# Antibody Fv mutations against a halobacterial HPr-family phosphocarrier

Target, an HPr-family phosphocarrier from Halobacteria: MERTVTVVPEAGLHARPASKLVQTANRFDADVSIGRANDGDDGLVRADSMLSVSGLNVGHGESVRVVAEGAEAADALDAVCDLLTSEVEEGKESESDDTESADDGGDPT

Starting Fv, with the heavy chain (HC) and light chain (LC) each numbered sequentially: VH: EVQLQQSGAELVRPGASVKLSCTASGFSITKLNIHWVKQRPEQGLEWIGRILVSNGRTEYDPSFQGKATITADTSSNTAYLELSSLTSEDTAVYYCTRKGSVGGTLKIYWGQGTSVTVSS VL: DIQMTQSPASLSASVGETVTITCRASGNIFNLLAWYQQKQGKSPQLLVYNADELADGVPSRFSGSGSGTQYSLKINSLQPEDFGSYYCQHRVNNYRMTFGGGTKLEVK

Folding the sequences together gives this model.
């Protein structure tokens, strides 16, 4: 079972986002792997090492392929992909504070 | 309630082999990761290895390579641990264990353990 | 490979005391650490996972903390049912587990 997503956090998949990804995957009965979207199966690393995930050198706006197997594969994919497509907690708060729409007449909806 | 039922105690001779079983009750093992853990008397816990039942993929601790073989049979809903060339160092309680997410929280399920005694 | 060093190996304490058990990893494990309790003759039971997340049904007198290579389990106001053995575990998803050597908590 797999999904391809575009990485949203400004930090990409280095130290903190990679650590959160591995911790998230650890909650599920699923074998989770991740790789750059264009690297094929040989580019997949197990989501069991922060170093392996961080070593992919995935930046903001780049696409990754997430593969999960096991009883909770669907739930693991949802959680990991939600993490990858969400703003990092600190970046999200910063962005919210910086983009208070009281001063922009435009409604981006 | 015990969801993983393990086979009964074994008394075996050095050099023999033994095959321990871990049968799931109330759920299917077909997609699960099943792990095996050893606990010798007055010793800590040692991870032996695991099987992902859906594809048969196994991982072993290096110290159990050649000693342990983990298999599963989905028709009997049972995982197995086979131990070969038994010595006194294999005298231990052996547990099967699995994890699952229930209501968003991690749960770890353990069998009751199987005592193996290697004696001449 | 990551090695886990748990201390102390044994600990004597009285009901009502607060105790702390520590676990050191040979390298950064990024909070991928669990704590288990095992009573005599019973299977291990999960107390804490991801370093500080309390498992369902575990009393709030148990707490986990730490980061990097150093982690702790704290038991506030010991109860009679808390005596037994405790193990830390580094768990890397479903691929590998490594246990600490254990701590036997005995009544003084």
């Amino acid at each position: 079972m797999e999904r391809t997503v575009t990485v949203v956090p400004e930090a990409g998949l280095h130290a903190r986002p990679a650590s959160k990804l591995v911790q998230t995957a650890n909650r599920f009965d699923a074998d989770v792997s991740i790789g750059r979207a264009n690297d094929g199966d040989d580019g997949l690393v197990r989501a069991d090492s922060m170093l392996s995930v961080s070593g992919l050198n995935v930046g903001h706006g780049e696409s990754v392929r997430v593969v999960a197997e096991g009883a909770e594969a669907a739930d693991a994919l949802d959680a990991v992909c939600d993490l990858l497509t969400s703003e990092v907690e600190e970046g999200k708060e910063s962005e919210s504070d910086d983009t208070e729409s009281a001063d922009d007449g435009g409604d981006p909806t | 309630e015990v969801q993983l039922q393990q086979s009964g105690a074994e008394l075996v001779r050095p050099g023999a082999s033994v095959k321990l079983s871990c049968t799931a009750s109330g759920f299917s093992i077909t997609k699960l990761n099943i792990h095996w853990v050893k606990q010798r008397p007055e010793q800590g816990l040692e991870w032996i290895g695991r099987i992902l039942v859906s594809n048969g993929r196994t991982e072993y601790d290096p110290s159990f390579q050649g000693k342990a073989t983990i298999t599963a049979d989905t028709s009997s809903n049972t995982a197995y641990l086979e131990l070969s060339s038994l010595t006194s160092e294999d005298t231990a309680v052996y547990y099967c264990t699995r994890k699952g997410s229930v209501g968003g929280t991690l749960k770890i399920y353990w069998g009751q353990g199987t005592s193996v005694t290697v004696s001449s | 490979d990551i090695q886990m060093t748990q201390s102390p190996a044994s600990l004597s304490a009285s009901v009502g005391e607060t105790v702390t058990i520590t676990c050191r990893a040979s390298g950064n494990i990024f909070n991928l650490l669990a704590w288990y309790q095992q009573k005599q003759g019973k299977s291990p039971q999960l107390l804490v996972y991801n370093a500080d997340e309390l498992a369902d049904g575990v009393p709030s007198r148990f707490s986990g903390s730490g980061s990097g290579t150093q982690y702790s389990l704290k038991i506030n106001s010991l109860q009679p049912e808390d005596f037994g053995s405790y193990y830390c575990q580094h768990r890397v998803n479903n691929y590998r587990m490594t246990f600490g050597g254990g701590t036997k908590l005995e009544v003084k």

All structures here were predicted, and every statement about binding comes from a computed assessment of those interfaces, not from measurement.

1. HC L52I, in CDR-H2, ranked worse than the starting design, which remained the template. The leucine had grazed target D31, E69 and G70, while the isoleucine reached only D31. The larger losses were nearby: HC N33 gave up its backbone hydrogen bond to target D29 and its hydrogen bond to D31, and HC R57 lost its salt bridge with D31. Branching close to the backbone may have disturbed the neighbors that held this acidic patch.

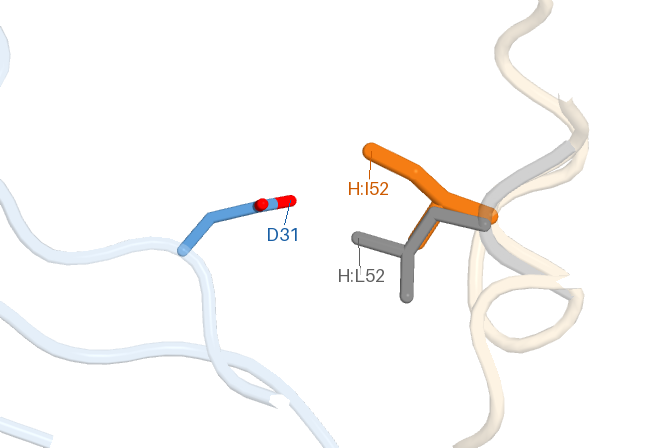
HC L52I near target D31, with the old binder overlaid on the new pose; in the close-ups the old side chain is gray, the new one orange and target residues blue. In every panel, a dashed line is a polar contact in that particular model; the description keeps to bonds found in a majority of the models.

2. HC G100A, in CDR-H3, was predicted to strengthen binding and became the template. The glycine had only brushed target E72, and the alanine added an equally light touch on R27. Further away, HC L52 now packed against target E69, and LC Y95 gained a hydrogen bond to the backbone of target V32. With so little direct contact, the methyl group probably helped by restricting the loop's conformation.

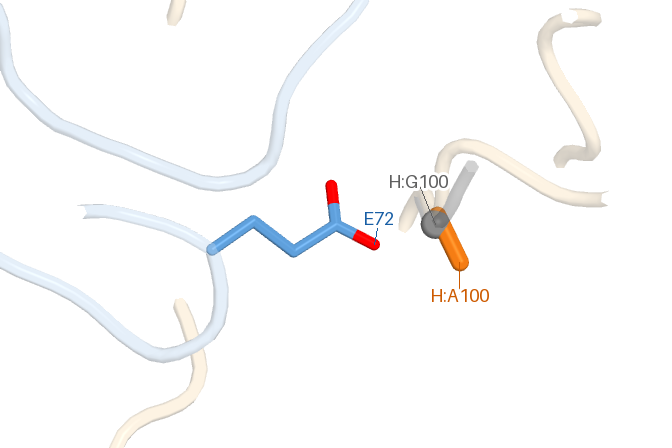
HC G100A near target E72, with the old binder overlaid on the new pose.

3. LC L32F/N50D, in CDR-L1 and CDR-L2, ranked worse and was dropped. L32 had lain against V22, Q23 and N26 on a target helix, and the phenylalanine kept only the first two. D50 traded the asparagine's hydrogen bond to the backbone of target Q23 for a salt bridge with R27. LC F30 also lost its backbone hydrogen bond to Q23, and LC Y95 its bond to V32. The new charge pair apparently did not make up for a poorer fit along the helix, though either mutation could have been responsible.

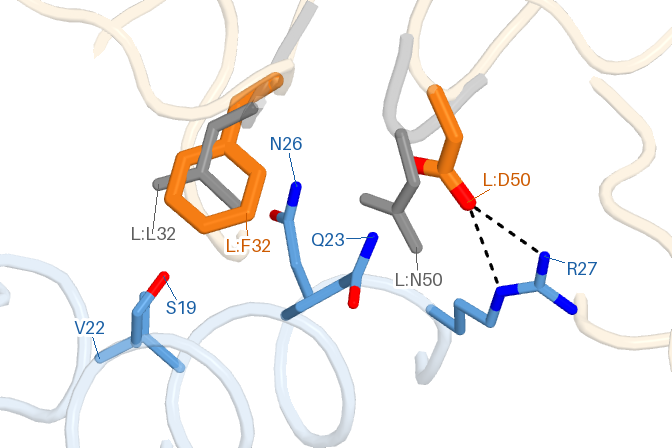
LC L32F/N50D beside target S19, V22, Q23, N26 and R27.

4. HC L52I/N55R with LC N93I ranked far worse, leaving the template unchanged. Locally, two of the mutations added contacts. HC R55 packed against target E69 and formed a salt bridge where the asparagine had hardly reached, and LC I93, in CDR-L3, kept the backbone hydrogen bond to target N26 while packing against A25, N26 and D48. HC I52, however, lost the leucine's packing on E69. HC N33 again lost its hydrogen bond to target D31, and LC Y95 let go of D31 and V32. The echo of round 1 made I52 a suspect, although burying polar target groups under I93 may also have been costly.

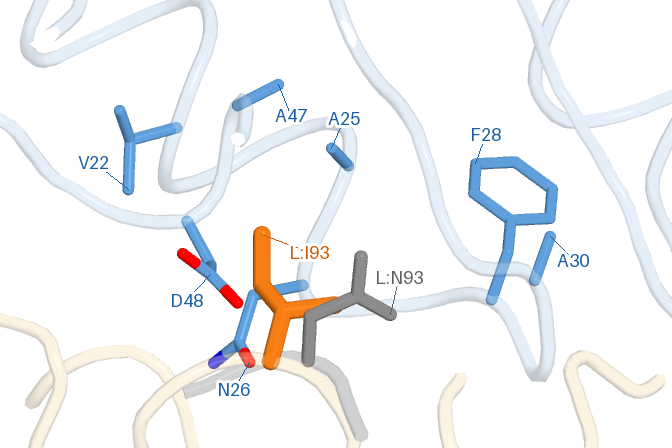
LC N93I among target V22, A25, N26, F28, A30, A47 and D48.

5. HC K99D with LC Y95A/R96I was predicted to weaken binding greatly and was discarded. No reliable pose emerged, so only the old contacts could be interpreted. HC K99 had hydrogen-bonded to the backbone of target N26 and F28 and packed against F28 and D29. An aspartate is shorter, cannot donate those bonds, and would bring negative charge toward D29. LC Y95 had covered target D31, R46 and D48, while LC R96 had made no consistent contact. The loss of the lysine was a plausible cause, but was not isolated.

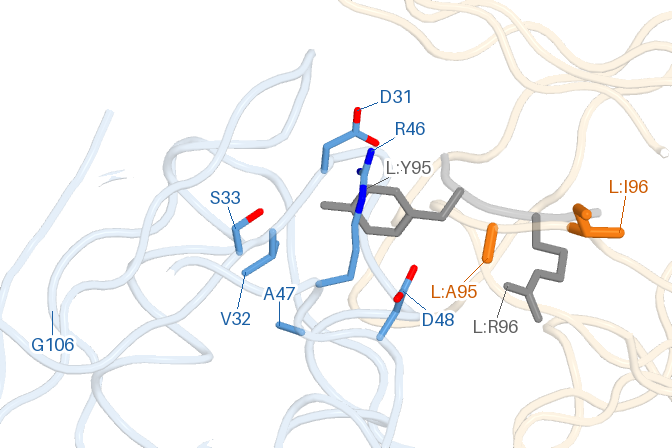
LC Y95A/R96I with target D31, V32, S33, R46, A47, D48 and G106.

6. HC N33G/R57I/L106I ranked far below the template and was also set aside. Again the complex could not be modelled with confidence. N33, in CDR-H1, had hydrogen-bonded to target D29 and D31; R57, in CDR-H2, had formed salt bridges with D31 and E69; and L106, in CDR-H3, had rested against R27. Neither glycine nor isoleucine has a side chain that can pair with a carboxylate, so removing two partners of D31 at once was the likeliest explanation.

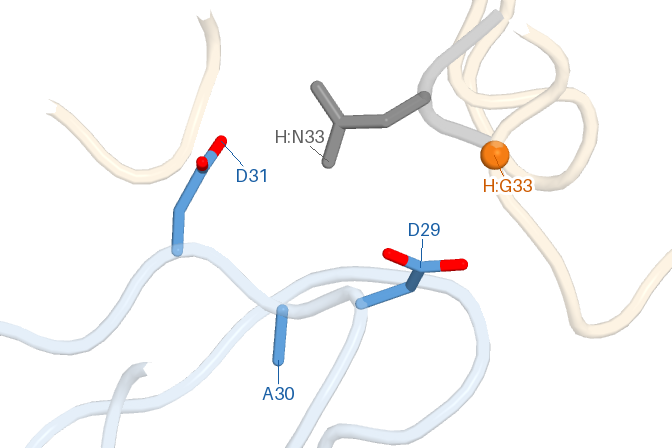
HC N33G with target D29, A30 and D31.

7. HC N55R with LC R91K/N93D ranked better and was adopted as the template. HC R55 again packed and paired with target E69, showing that this arginine could be accommodated despite round 4. In CDR-L3, both old residues had made backbone hydrogen bonds to target N26. Now K91 only skimmed N26 and D48, and D93 hydrogen-bonded to S49. The pose shifted: LC F30 gained a backbone hydrogen bond to target S19 and LC E53 a salt bridge with R27, while packing was lost between HC L52 and E69, LC L32 and N26, and LC V92 and D48. Extra positive charge suited the acidic E69 region, but the gain belonged to the three mutations together.

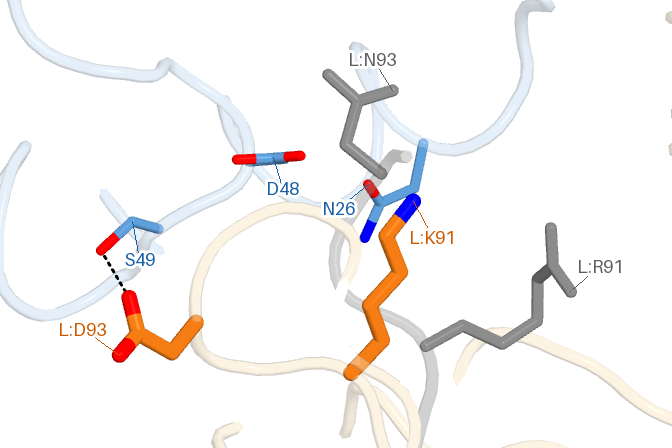
LC R91K/N93D near target N26, D48 and S49, with the old binder overlaid on the new pose.

8. LC N94G/Y95P, both in CDR-L3, was predicted to strengthen binding further and was carried forward. N94 had been in only marginal contact with target R46, D48 and S49, whereas G94 made a backbone-to-backbone hydrogen bond with D48. P95 packed against R46, as the tyrosine had. LC K91 now hydrogen-bonded to target N26 through both backbone and side chain, although the LC F30 bond to S19 and the LC E53 salt bridge disappeared. A flexible glycine next to a rigid proline probably let the loop turn so that its own main chain met the target's.

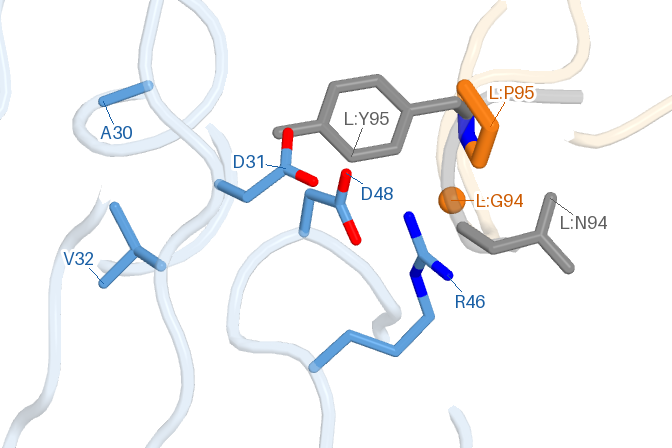
LC N94G/Y95P with target A30, D31, V32, R46 and D48.

9. HC S101E, in CDR-H3, left the ranking about the same and was not kept. The glutamate preserved the serine's packing on target F28 and its backbone hydrogen bond to E72, and added packing and a salt bridge with R27. LC F30 lost its backbone hydrogen bond to target Q23. A salt bridge to a surface arginine may gain little over leaving both charges in water.

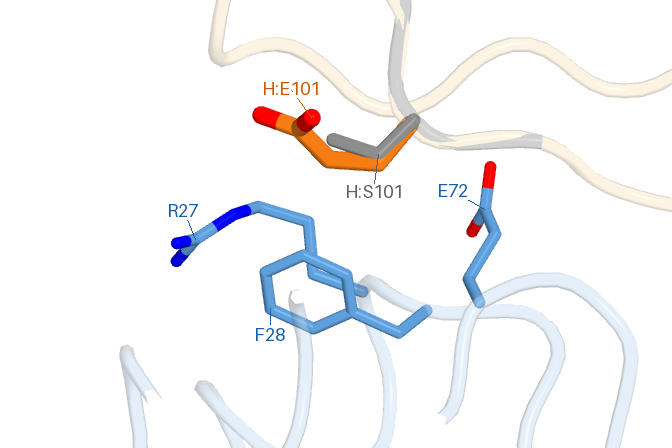
HC S101E with target R27, F28 and E72.

10. HC S101N likewise ranked level with the template, so the serine stayed. The asparagine kept the contacts with target F28 and E72 and added a hydrogen bond to the backbone of R27, and LC E53 regained its salt bridge with R27. Serine, glutamate and asparagine thus fared alike, suggesting that their shared contacts mattered more than anything added around R27.

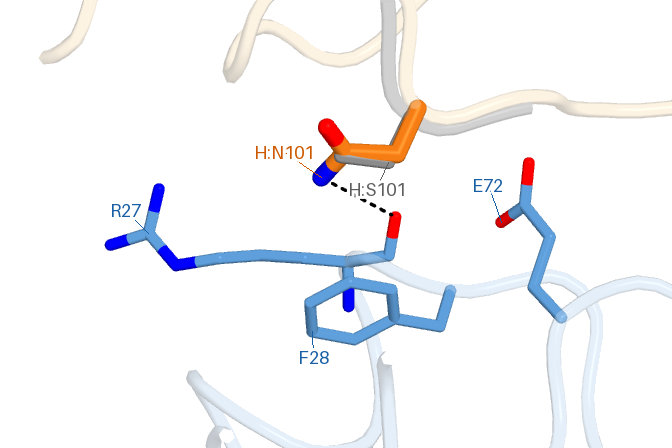
HC S101N with target R27, F28 and E72.

11. HC L32Q/A100L with LC Y49F made no clear difference to predicted binding and was not retained. HC Q32, in CDR-H1, brushed target D29 and A71 just as the leucine had. HC L100 grazed E72 but no longer R27. The framework residue LC F49 packed against target R27 more closely than the tyrosine, and LC E53 paired with that arginine, but HC L106 came off it and LC K91 lost its backbone hydrogen bond to N26. That leucine could replace alanine at HC 100, at least in this combination, fitted the idea that giving up glycine had been the useful step.

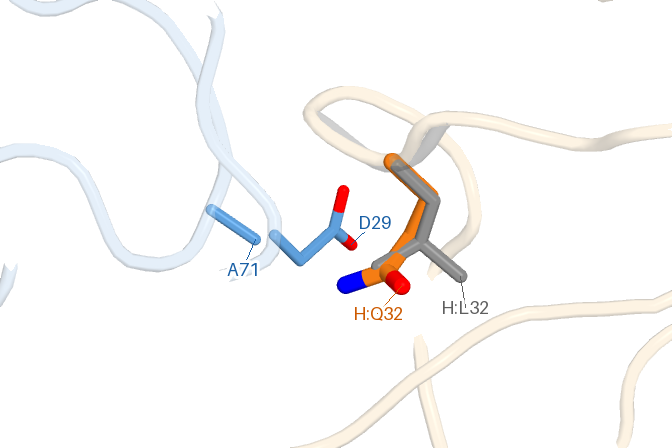
HC L32Q near target D29 and A71.

12. HC R55K with LC G94T was predicted to weaken binding, and the template stood. HC K55 kept the salt bridge with target E69 and packed against it. LC T94 replaced the glycine's main-chain pairing with packing on target D48 and hydrogen bonds to its backbone and side chain. Meanwhile LC K91 lost both hydrogen bonds to target N26 and the salt bridge it had been making with D48. Since the charge pair at HC 55 survived, the more likely problem was a side chain at LC 94 displacing K91.

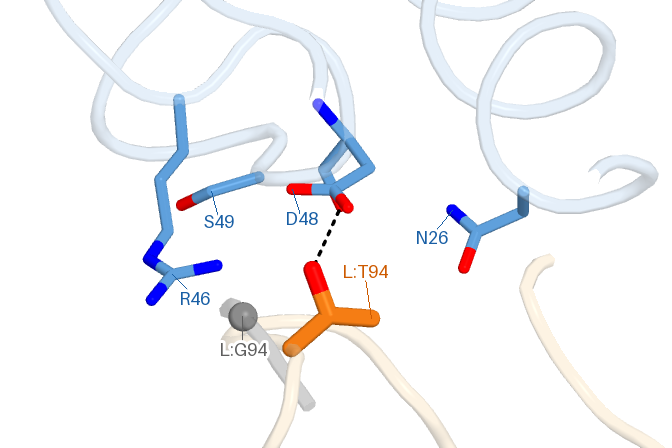
LC G94T with target N26, R46, D48 and S49.

13. HC T105E with LC G94N/P95Y ranked worse and was rejected. Neither residue at HC 105, in CDR-H3, contacted the target consistently, and the LC mutations reversed round 8. N94 packed against target R46 but lost the backbone pairing with D48, while Y95 spread over D31, R46 and D48. Despite that broader coverage, LC K91 lost the same three interactions as in round 12. This supported the glycine-proline turn, although an indirect effect of HC E105 could not be excluded.

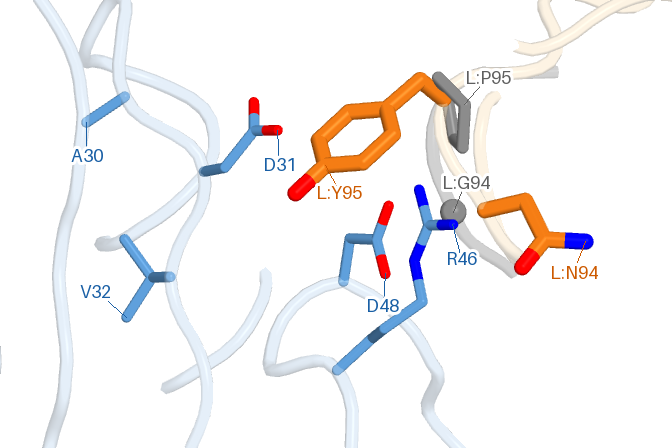
LC G94N/P95Y with target A30, D31, V32, R46 and D48.

14. With HC E59Y, in CDR-H2, the ranking hardly moved, and the glutamate was retained. Its salt bridge with target R46 gave way to a hydrogen bond and packing from the tyrosine. HC L52 lost the packing it had by then acquired on target D31, and LC F30 its backbone hydrogen bond to Q23. R46 seemed to accept either a countercharge or a polar aromatic partner.

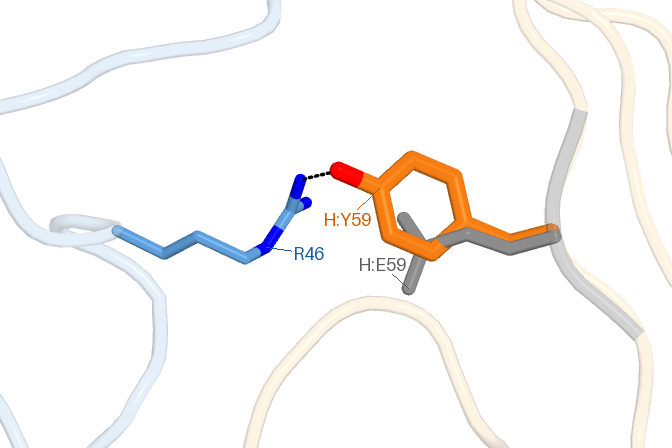
HC E59Y beside target R46.

15. HC L32A with LC E53D/D93Q ranked about the same as the template and was not taken forward. HC A32 still only skimmed target D29 and A71, and neither acid at LC 53, in CDR-L2, made a lasting contact. LC Q93 kept the hydrogen bond to target S49 and reached on to L51, packing against it and bonding to its backbone. HC K31 and S101 gained packing on target G70 and R27, respectively, and HC R98 paired with D29, while LC F30 lost its bond to Q23. The contacts did not explain why these additions brought no benefit, but LC 93 did not appear to need a negative charge.

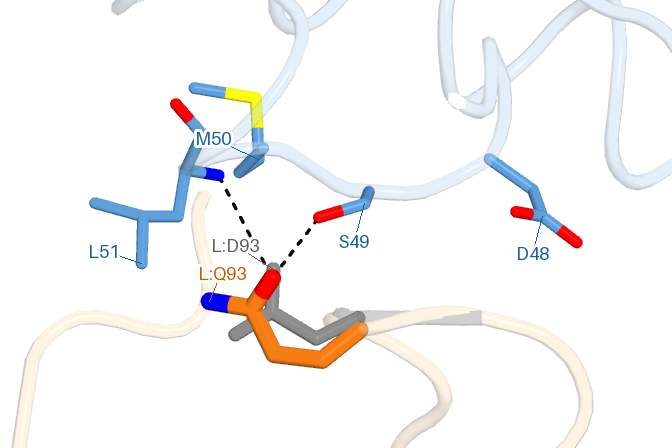
LC D93Q with target D48, S49, M50 and L51.

16. HC R57K was predicted to leave binding essentially unchanged, so the arginine remained. The lysine reproduced both salt bridges, with target D31 and E69. HC L52 moved its packing from D31 to E69, and LC F30 again lost its backbone hydrogen bond to Q23. A long, positively charged side chain seemed sufficient here, with no special need for a guanidinium group.

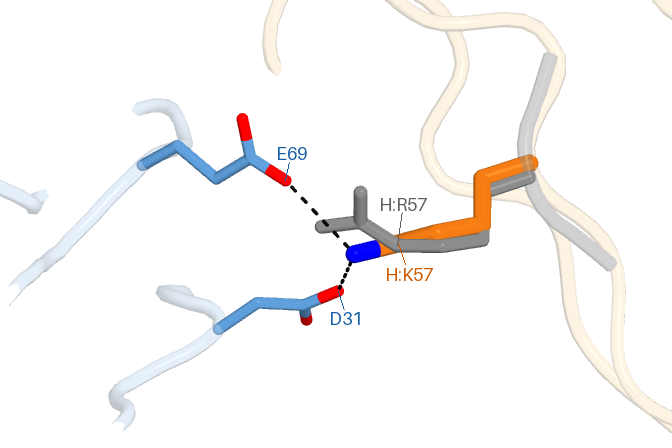
HC R57K with target D31 and E69.

17. HC G103V/G104V with LC G94E ranked far worse and was discarded. The CDR-H3 valines added no contacts: position 103 stayed clear of the target and 104 still just grazed R27, while HC L106 lost its packing on that arginine. LC E94 packed against target N26, D48 and S49 and made a backbone hydrogen bond to R46, but gave up the backbone pairing with D48 and brought its carboxylate close to that aspartate. LC K91 once more lost both hydrogen bonds to N26. Charge repulsion and a distorted CDR-L3 probably contributed, and the valines may also have strained CDR-H3.

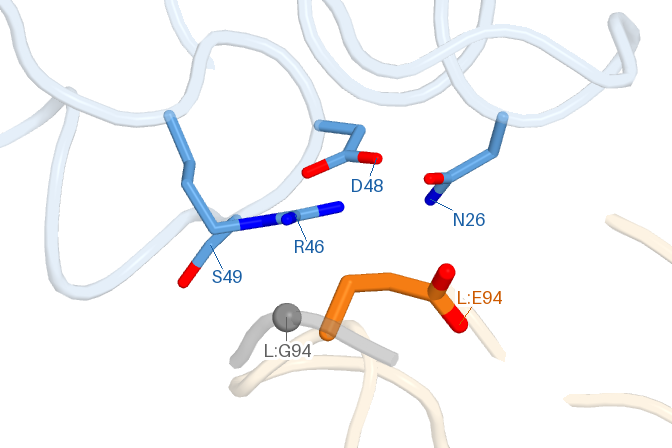
LC G94E with target N26, R46, D48 and S49.

The best design was the template from round 8, which carried HC N55R/G100A and LC R91K/N93D/N94G/Y95P. It ranked far better than the starting Fv, and its interface was predicted with confidence.

Final sequences: VH: EVQLQQSGAELVRPGASVKLSCTASGFSITKLNIHWVKQRPEQGLEWIGRILVSRGRTEYDPSFQGKATITADTSSNTAYLELSSLTSEDTAVYYCTRKASVGGTLKIYWGQGTSVTVSS VL: DIQMTQSPASLSASVGETVTITCRASGNIFNLLAWYQQKQGKSPQLLVYNADELADGVPSRFSGSGSGTQYSLKINSLQPEDFGSYYCQHKVDGPRMTFGGGTKLEVK

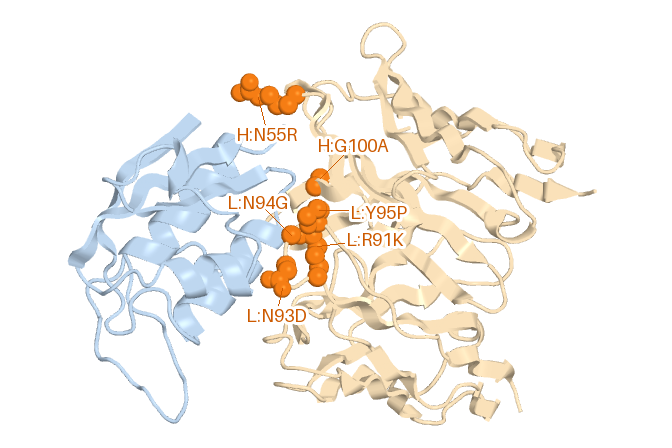
The whole final complex, with the target pale blue, the binder pale orange and the side chains that differ from the start shown as orange spheres.

The predictions favored a binder that met the target's acidic D29, D31 and E69 with hydrogen-bond donors and positive charge. That meant asparagine at HC 33 and long basic side chains at HC 50, 55 and 57, with lysine serving as well as arginine at 57. HC K99 reached the backbone of target N26 and F28. Leucine was preferred to isoleucine at HC 52, and alanine to glycine at HC 100. Target R46 accepted glutamate or tyrosine at HC 59.

On the light chain, the favored arrangement had hydrophobic F30 and L32 against the target's V22, Q23 and M50. CDR-L3 ran along target D48 to M50, with K91 linking N26 and D48, V92 and G94 pairing backbone to backbone with M50 and D48, a polar residue at 93 bonding to S49, and P95 against R46.

The predictions argued against stripping the polar partners from the acidic patch or placing a side chain at LC 94, particularly an acidic one near target D48. Every replacement of that glycine cost LC K91 its bonds to N26, though each came with other mutations. Extra contacts around target R27 brought no clear gain, and preserving the existing hydrogen-bond network appeared to count for more than enlarging the interface.